The target is desulfoferrodoxin: MPNQYEIYKCIHCGNIVEVLHAGGGDLVCCGEPMKLMKEGTSDGAKEKHVPVIEKTANGYKVTVGSVAHPMEEKHWIEWIELVADGVSYKKFLKPGDAPEAEFCIKADKVVAREYCNLHGHWKAEA

The starting nanobody, numbered sequentially along its chain, is: EVQLQESGGGLVQAGGSLRLSCAASGRTLSNYVTGWFRQAPGKEREFVAEIDGKYGVTYYADSVKGRFTISRDNAKNTVYLQMNSLKPEDTAVYYCAAGVLFGGDMDYWGQGTQVTVSS

This is the structural model for those sequences.
């Protein structure tokens, strides 16, 4: 059921976990199965969530999204992640931060993911 | 599981007001996005309004902005839709629904309540 890198959320208490090792069992929190927060890959008309990946001299810059996402007390990007060559890098953000992260890595292919507290999990590849 | 029960529908003259209620049982709505959707005969179900239980952030369909107000009372485990300045075009079955994310699939649905706006 769970796969490595999947993000699960308890709808009751709000705990969010990432699967590091797929053991085949169900994930349960607060007496209920946790909900898989599947990544979206295409934007709707309102807010832009799909990460934008820009290659830089020293690595990559990831911005959320093609129009800057709100970073407000009740509505913000909780983290931005870059996955490359078997390594996961995360920058955790707070309300008031810019919705962006820079990663100093050299990799030919990368996956960026981000999580919005209201709109969930999103990804892009480059 | 969450069970949702709508109430407050009925017949009303154009320009009038109604208040719909969505009472939940089984789980508290405080960590859900709860919303209202409507379906007129022969049409697709459409989004009306959503509110998150934790922060009270709201979203509205353009067709109802300024006329409808969604609110919640976490202590009563209830979400409300105040509908003002009603138009015949607002005639539909109104459904309460709850899920995890704004704009996402809803996990639980009520049975619906009829709203009829006469000219």
């Amino acid at each position: 059921m769970p796969n490595q890198y999947e993000i699960y959320k308890c709808i009751h208490c709000g705990n969010i976990v990432e699967v590091l090792h797929a053991g085949g069992g169900d994930l349960v929190c607060c007496g209920e199965p946790m909900k898989l927060m599947k990544e979206g890959t295409s934007d709707g008309a309102k807010e832009k969530h799909v990460p934008v990946i820009e290659k830089t001299a020293n690595g990559y810059k990831v911005t959320v999204g093609s129009v800057a996402h709100p970073m407000e007390e009740k509505h913000w990007i909780e983290w931005i992640e870059l996955v490359a060559d078997g390594v996961s890098y995360k920058k955790f953000l707070k309300p008031g931060d810019a919705p962006e992260a820079e990663f100093c890595i050299k990799a030919d292919k990368v996956v960026a993911r981000e999580y919005c507290n209201l709109h969930g999990h999103w990804k892009a590849e480059a | 599981e969450v069970q949702l029960q709508e109430s407050g529908g009925g017949l009303v003259q154009a320009g009038g007001s109604l208040r719909l209620s969505c009472a939940a049982s089984g789980r508290t709505l405080s960590n859900y996005v709860t919303g209202w959707f409507r379906q007129a005969p022969g049409k697709e179900r459409e989004f009306v309004a959503e509110i998150d239980g934790k922060y009270g952030v709201t979203y509205y369909a353009d067709s109802v902005k300024g006329r409808f107000t969604i609110s919640r009372d976490n202590a009563k485990n209830t979400v409300y839709l105040q509908m003002n300045s009603l138009k015949p075009e607002d005639t539909a079955v109104y459904y309460c629904a709850a899920g995890v994310l704004f704009g996402g699939d809803m996990d639980y649905w009520g049975q619906g309540t009829q709203v009829t706006v006469s000219s």

Every structure and outcome here is a prediction, and none rests on a binding measurement.

We begin by swapping leucine 101 to threonine in the binder's CDR3. This design ranks far better and becomes the incumbent, the one we build on and compare against. Leu101 lay against the target's Met37, His119 and Gly120; Thr101 keeps only His119. Meanwhile, binder Arg27 gains a hydrogen bond to target His12, and binder Asp107 settles against target Lys35. A smaller, more polar side chain may let the whole nanobody sit more comfortably.

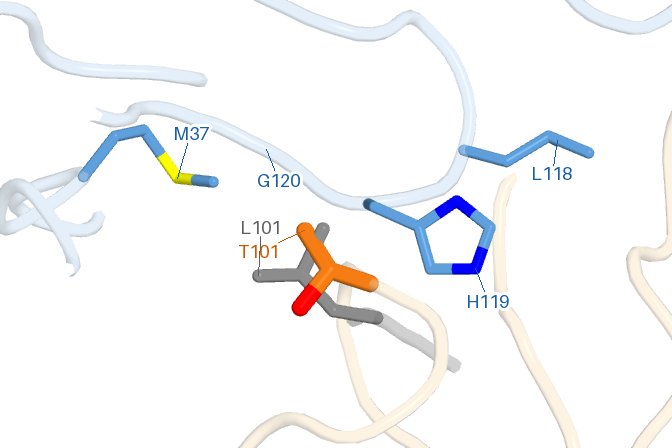
Leucine 101 to threonine, with the old side chain gray, the new one orange, and target Met37, Leu118, His119 and Gly120 blue. The close-ups each come from a single predicted structure, whose polar contacts are dashed; the description keeps to bonds found in a majority of the models.

Next we swap threonine 28 to leucine in CDR1, and the design ranks lower. Neither side chain holds a steady contact with the target, and binder Tyr55 actually gains one with target Trp76, so the contacts don't explain the drop.

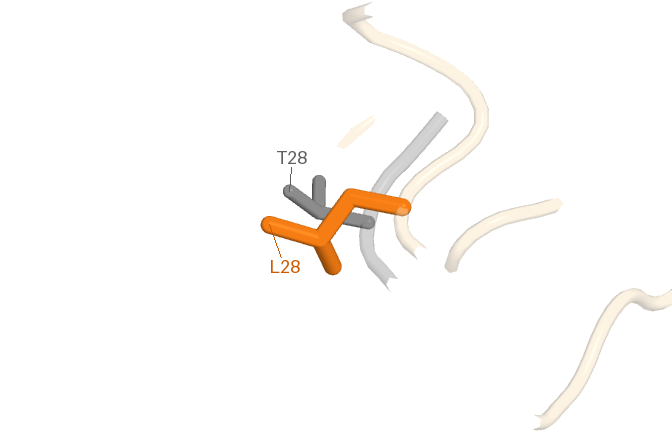
Threonine 28 to leucine, with no target residue near enough to draw.

Now combine threonine 28 to leucine with tyrosine 32 to alanine, also in CDR1, and valine 100 to tyrosine in CDR3. The design ranks about level, so the incumbent stays. Leu28 now reaches target Ile11, and Tyr100 adds target Lys9, but binder positions 27 and 32 lose their hydrogen bonds to target His12. Gains and losses may cancel.

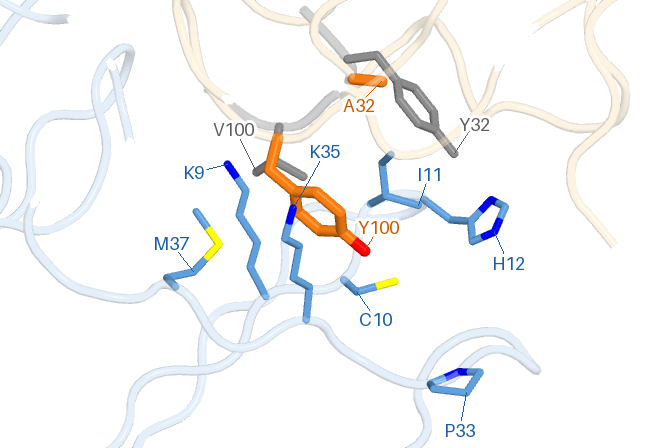
Valine 100 to tyrosine and tyrosine 32 to alanine, near target Lys9, Ile11, His12, Lys35 and Met37.

Take tyrosine 55 to arginine and valine 57 to tyrosine in CDR2, with aspartate 107 to serine in CDR3. This ranks far worse. In the incumbent, both CDR2 residues touch target Lys74, and Asp107 forms a salt bridge with target Lys35. The variant cannot be placed reliably. Putting a positive charge near one lysine while removing a negative charge from another is a plausible cause.

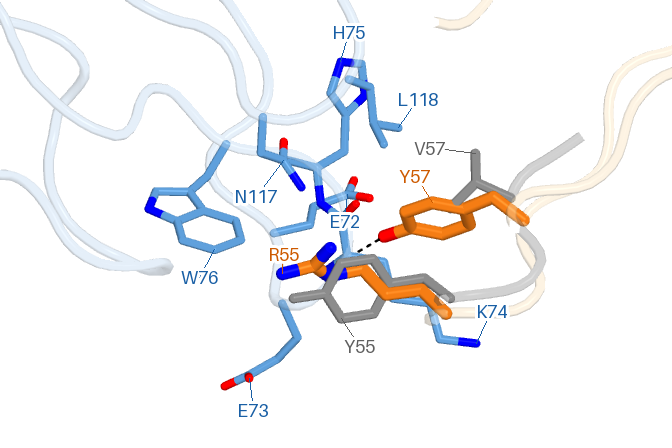
Valine 57 to tyrosine and tyrosine 55 to arginine, near target Lys74, Trp76 and Leu118.

With arginine 27 to alanine in CDR1 and tyrosine 59 to isoleucine in CDR2, the ranking is essentially unchanged, and we keep the incumbent. Arg27 hydrogen-bonded to the target's His12 and Cys30 backbone, and Tyr59 to its Glu47. Neither replacement makes a lasting contact. Perhaps those bonds are worth little more than the bonds to water they replace.

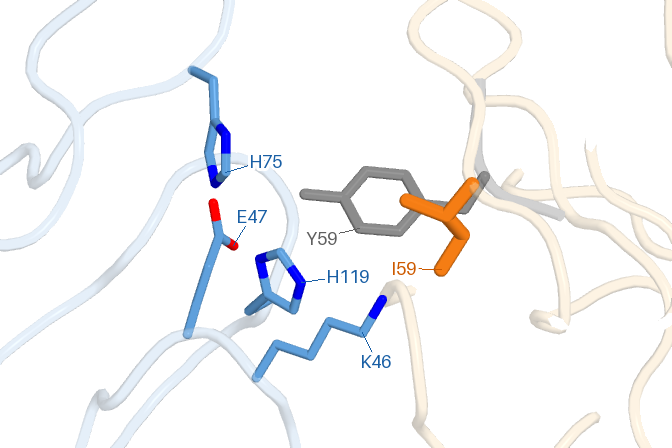
Tyrosine 59 to isoleucine, beside target Lys46, Glu47, His75 and His119.

Swapping tyrosine 32 to arginine, valine 100 to histidine and, in CDR3, tyrosine 108 to phenylalanine gives a design that ranks worse. Each position gives something up on the target: Arg32 the hydrogen bond to His12, His100 the contact with Met37, and Phe108 the contact with Ile11. Poorer coverage of this hydrophobic patch may be the cost, though no single swap can be blamed.

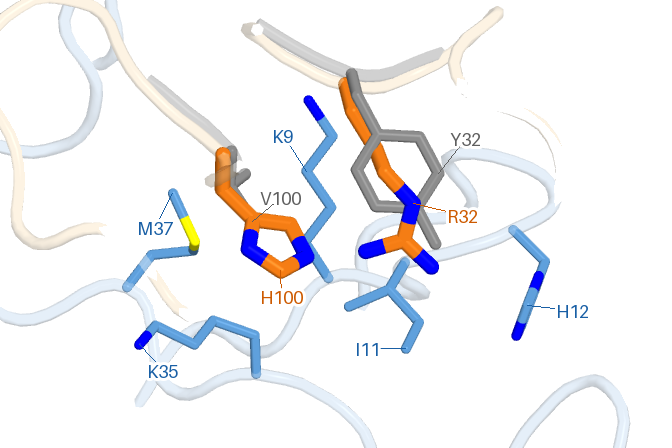
Valine 100 to histidine and tyrosine 32 to arginine, near target Ile11, His12, Lys35 and Met37.

Here is a single CDR3 swap, phenylalanine 102 to tyrosine. It ranks far lower. Both residues make a backbone-to-backbone hydrogen bond with target Leu118 and rest against Leu118 and His119, so the contacts leave this unexplained. One possibility is that the added hydroxyl sheds water without finding a partner.

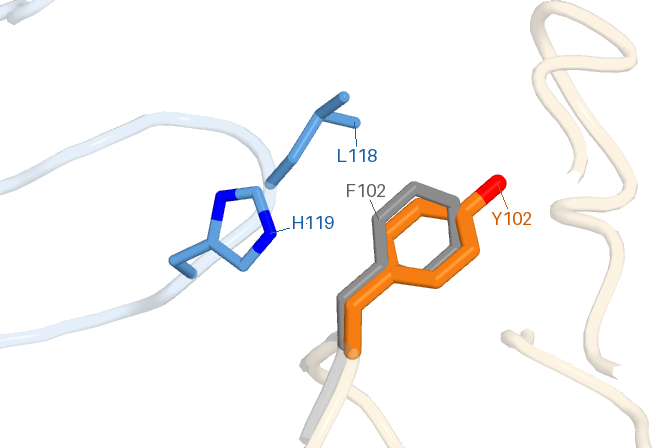
Phenylalanine 102 to tyrosine, beside target Leu118 and His119.

Pair tyrosine 55 to serine with threonine 101 to glutamine, and the design ranks worse. Each newcomer adds a hydrogen bond involving backbone, Ser55 with target Lys74 and Gln101 with target His119, while binder Tyr108 leaves target Ile11. The new bonds may not repay that loss and the removal of an aromatic ring.

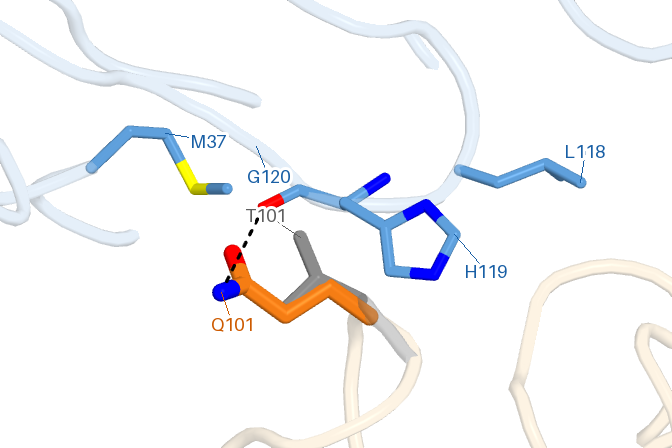
Threonine 101 to glutamine, near target Met37, Leu118, His119 and Gly120.

Within CDR2, we now swap glutamate 50 to proline, tyrosine 55 to phenylalanine and tyrosine 59 to phenylalanine. The result ranks far worse. Phe55 adds target Trp76, while Phe59 loses target Lys46 and Glu47. But isoleucine at 59 lost those too, in a design that held level. Position 50 has no steady target contact either way, so proline might be disturbing the binder's own backbone, although this design cannot isolate that.

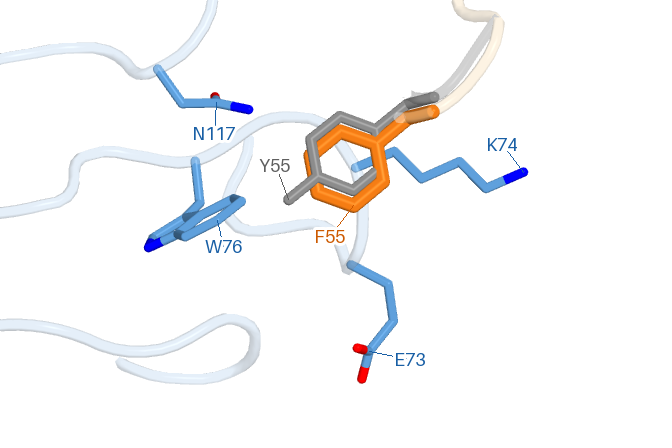
Tyrosine 55 to phenylalanine, near target Glu73, Lys74, Trp76 and Asn117.

Staying in CDR2, aspartate 52 to threonine with valine 57 to glutamine ranks far lower. Both original residues lean on target Leu118, and Val57 also meets target Lys74. The variant has no trustworthy pose from which to read contacts. That has now happened in both designs that replace Val57, hinting that a compact hydrophobic residue matters there.

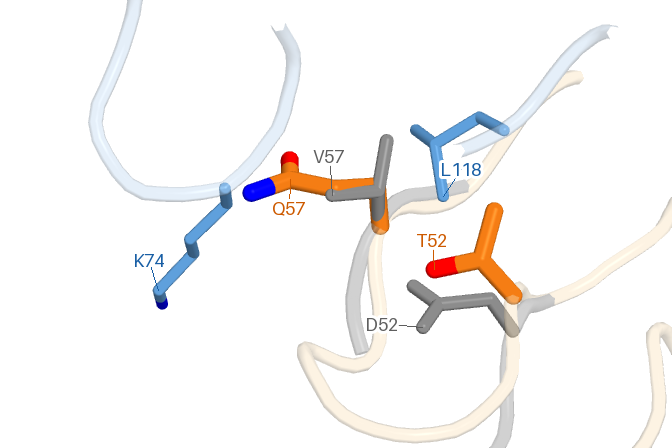
Valine 57 to glutamine and aspartate 52 to threonine, overlaid on the earlier design's pose beside target Lys74 and Leu118.

Next come threonine 28 to leucine, tyrosine 32 to alanine and aspartate 52 to asparagine. The design ranks higher, and all three swaps enter the incumbent. Leu28 covers target Ile11 and His12, Ala32 retains Ile11, and Asn52 retains target Leu118. Binder Arg27 gives up its hydrogen bonds and joins binder Asn31 against target Cys13, while binder Tyr55 reaches target Trp76.

Recall that Leu28 alone ranked lower, and that both CDR1 swaps with Tyr100 held level. Shrinking residue 32 may let the leucine reach the target, and a neutral amide may suit Leu118 better than a charge does, but the credit belongs to the combination.

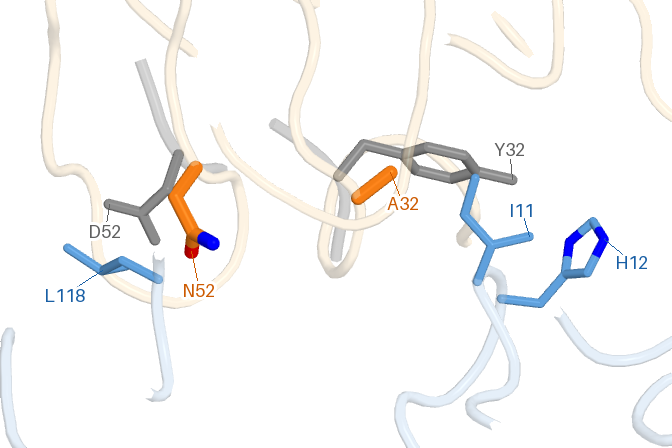
Tyrosine 32 to alanine and aspartate 52 to asparagine, with target Ile11, His12 and Leu118.

On that background, valine 57 to phenylalanine plus glycine 103 to asparagine in CDR3 ranks worse. Phe57 keeps target Leu118 and adds target His75. Position 103 only grazes the target, at Thr41 through Asp43 before and at His119 afterward. No clear cause emerges, though either position may prefer less bulk.

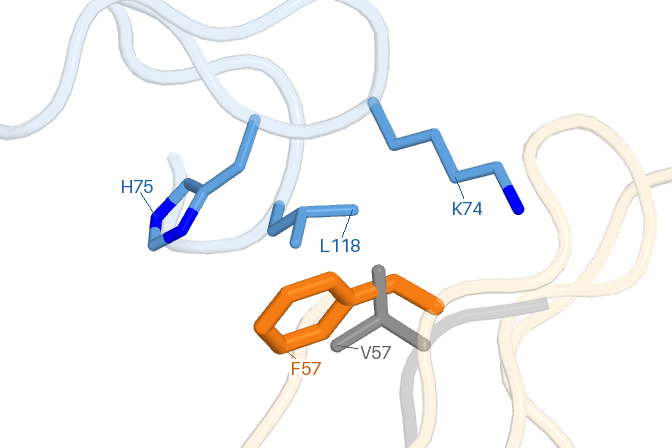
Valine 57 to phenylalanine, beside target Lys74, His75 and Leu118.

When we swap valine 100 to tryptophan and glycine 103 to arginine, the design ranks far lower. Trp100 keeps valine's partners and hydrogen-bonds to the backbone of target Lys9, and Arg103 forms a salt bridge with target Asp43. Elsewhere, though, binder Arg27 loses target Cys13 and binder Tyr59 loses target His119. Accommodating two large side chains may cost more than their new contacts return.

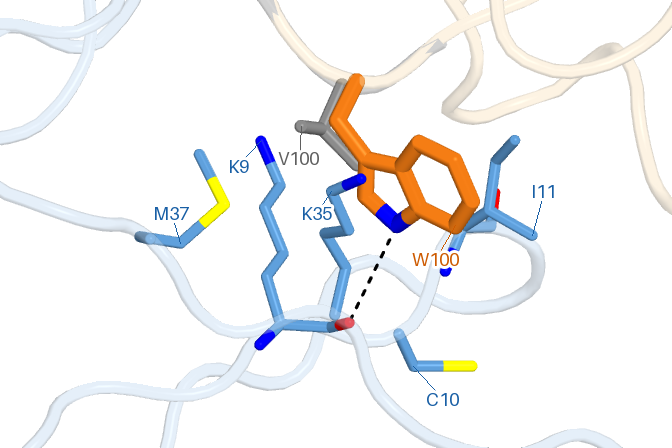
Valine 100 to tryptophan, near target Lys9, Ile11, Lys35 and Met37.

Consider phenylalanine 102 to methionine with glycine 103 to alanine. This design ranks better and takes over as incumbent. Met102 preserves both the backbone hydrogen bond and the packing with target Leu118, while Ala103 has no stable partner. The binder's Glu1 and Val2 now engage target Glu32, and its Asn31 moves a hydrogen bond from the backbone of target His12 to that of Ile11. Flexible methionine may fit more easily, or alanine may steady the loop; we cannot separate the two.

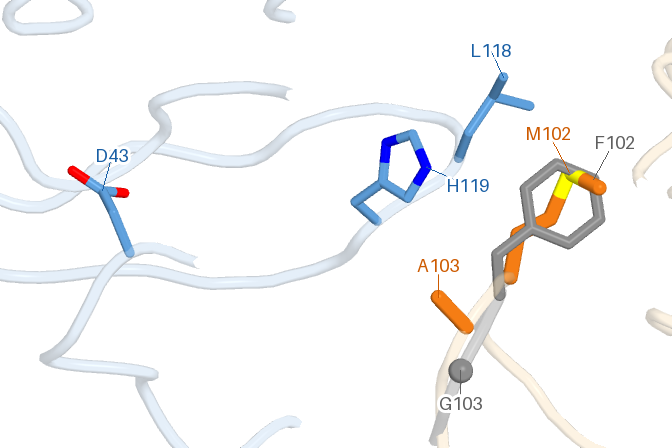
Phenylalanine 102 to methionine and glycine 103 to alanine, near target Asp43, Leu118 and His119.

Back in CDR1, arginine 27 to leucine ranks lower. Arg27 rested on target Cys13, whereas Leu27 moves onto target Ile11 and His12. Binder Leu28 then loses Ile11, and the binder's first two residues release target Glu32. The neighbouring leucines seem to compete for one patch.

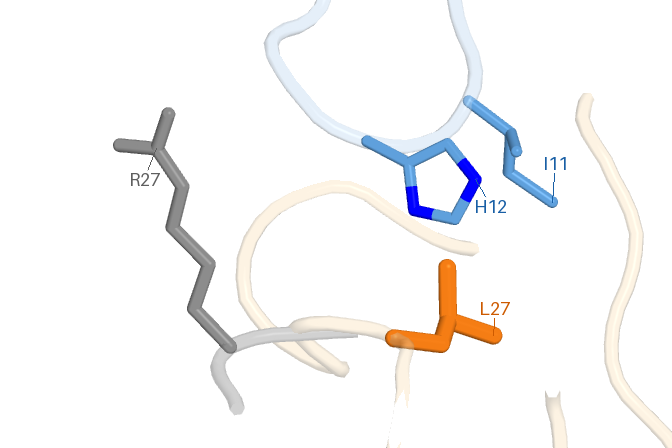
Arginine 27 to leucine, with the old binder overlaid on the new pose beside target Ile11 and His12.

The best design overall therefore carries Leu28, Ala32, Asn52, Thr101, Met102 and Ala103. It ranks far better than the start, and its interface is predicted with confidence.

Its sequence is: EVQLQESGGGLVQAGGSLRLSCAASGRLLSNAVTGWFRQAPGKEREFVAEINGKYGVTYYADSVKGRFTISRDNAKNTVYLQMNSLKPEDTAVYYCAAGVTMAGDMDYWGQGTQVTVSS

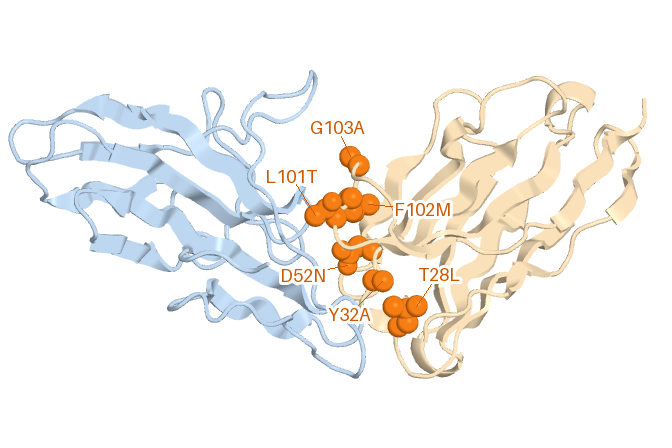
The final complex, with the target pale blue, the binder pale orange, and side chains that differ from the start as orange spheres.

So what does this target want? The predictions favor a close fit of modestly sized side chains over two patches. Around target Ile11, that means the binder's Leu28 paired with a small Ala32, a compact Val100 and Tyr108, with Asn31 bonding to the target backbone and acidic Asp107 meeting target Lys35. Around target Leu118 and His119, it means the binder's neutral Asn52, aromatic Tyr55, compact Val57 and small Thr101, the one swap shown to help on its own. Beside them, the favored arrangement is a nonpolar residue at 102, its backbone bonded to target Leu118, followed by a small one at 103.

The predictions disfavor tyrosine at binder position 102 and a second leucine at 27. Less certainly, because the swaps came in groups, they disfavor bulk at 57 and 103, tryptophan at 100, proline at 50, and more positive charge facing the target's lysines. And an extra hydrogen bond or salt bridge is no guarantee: several designs gain one and still rank lower.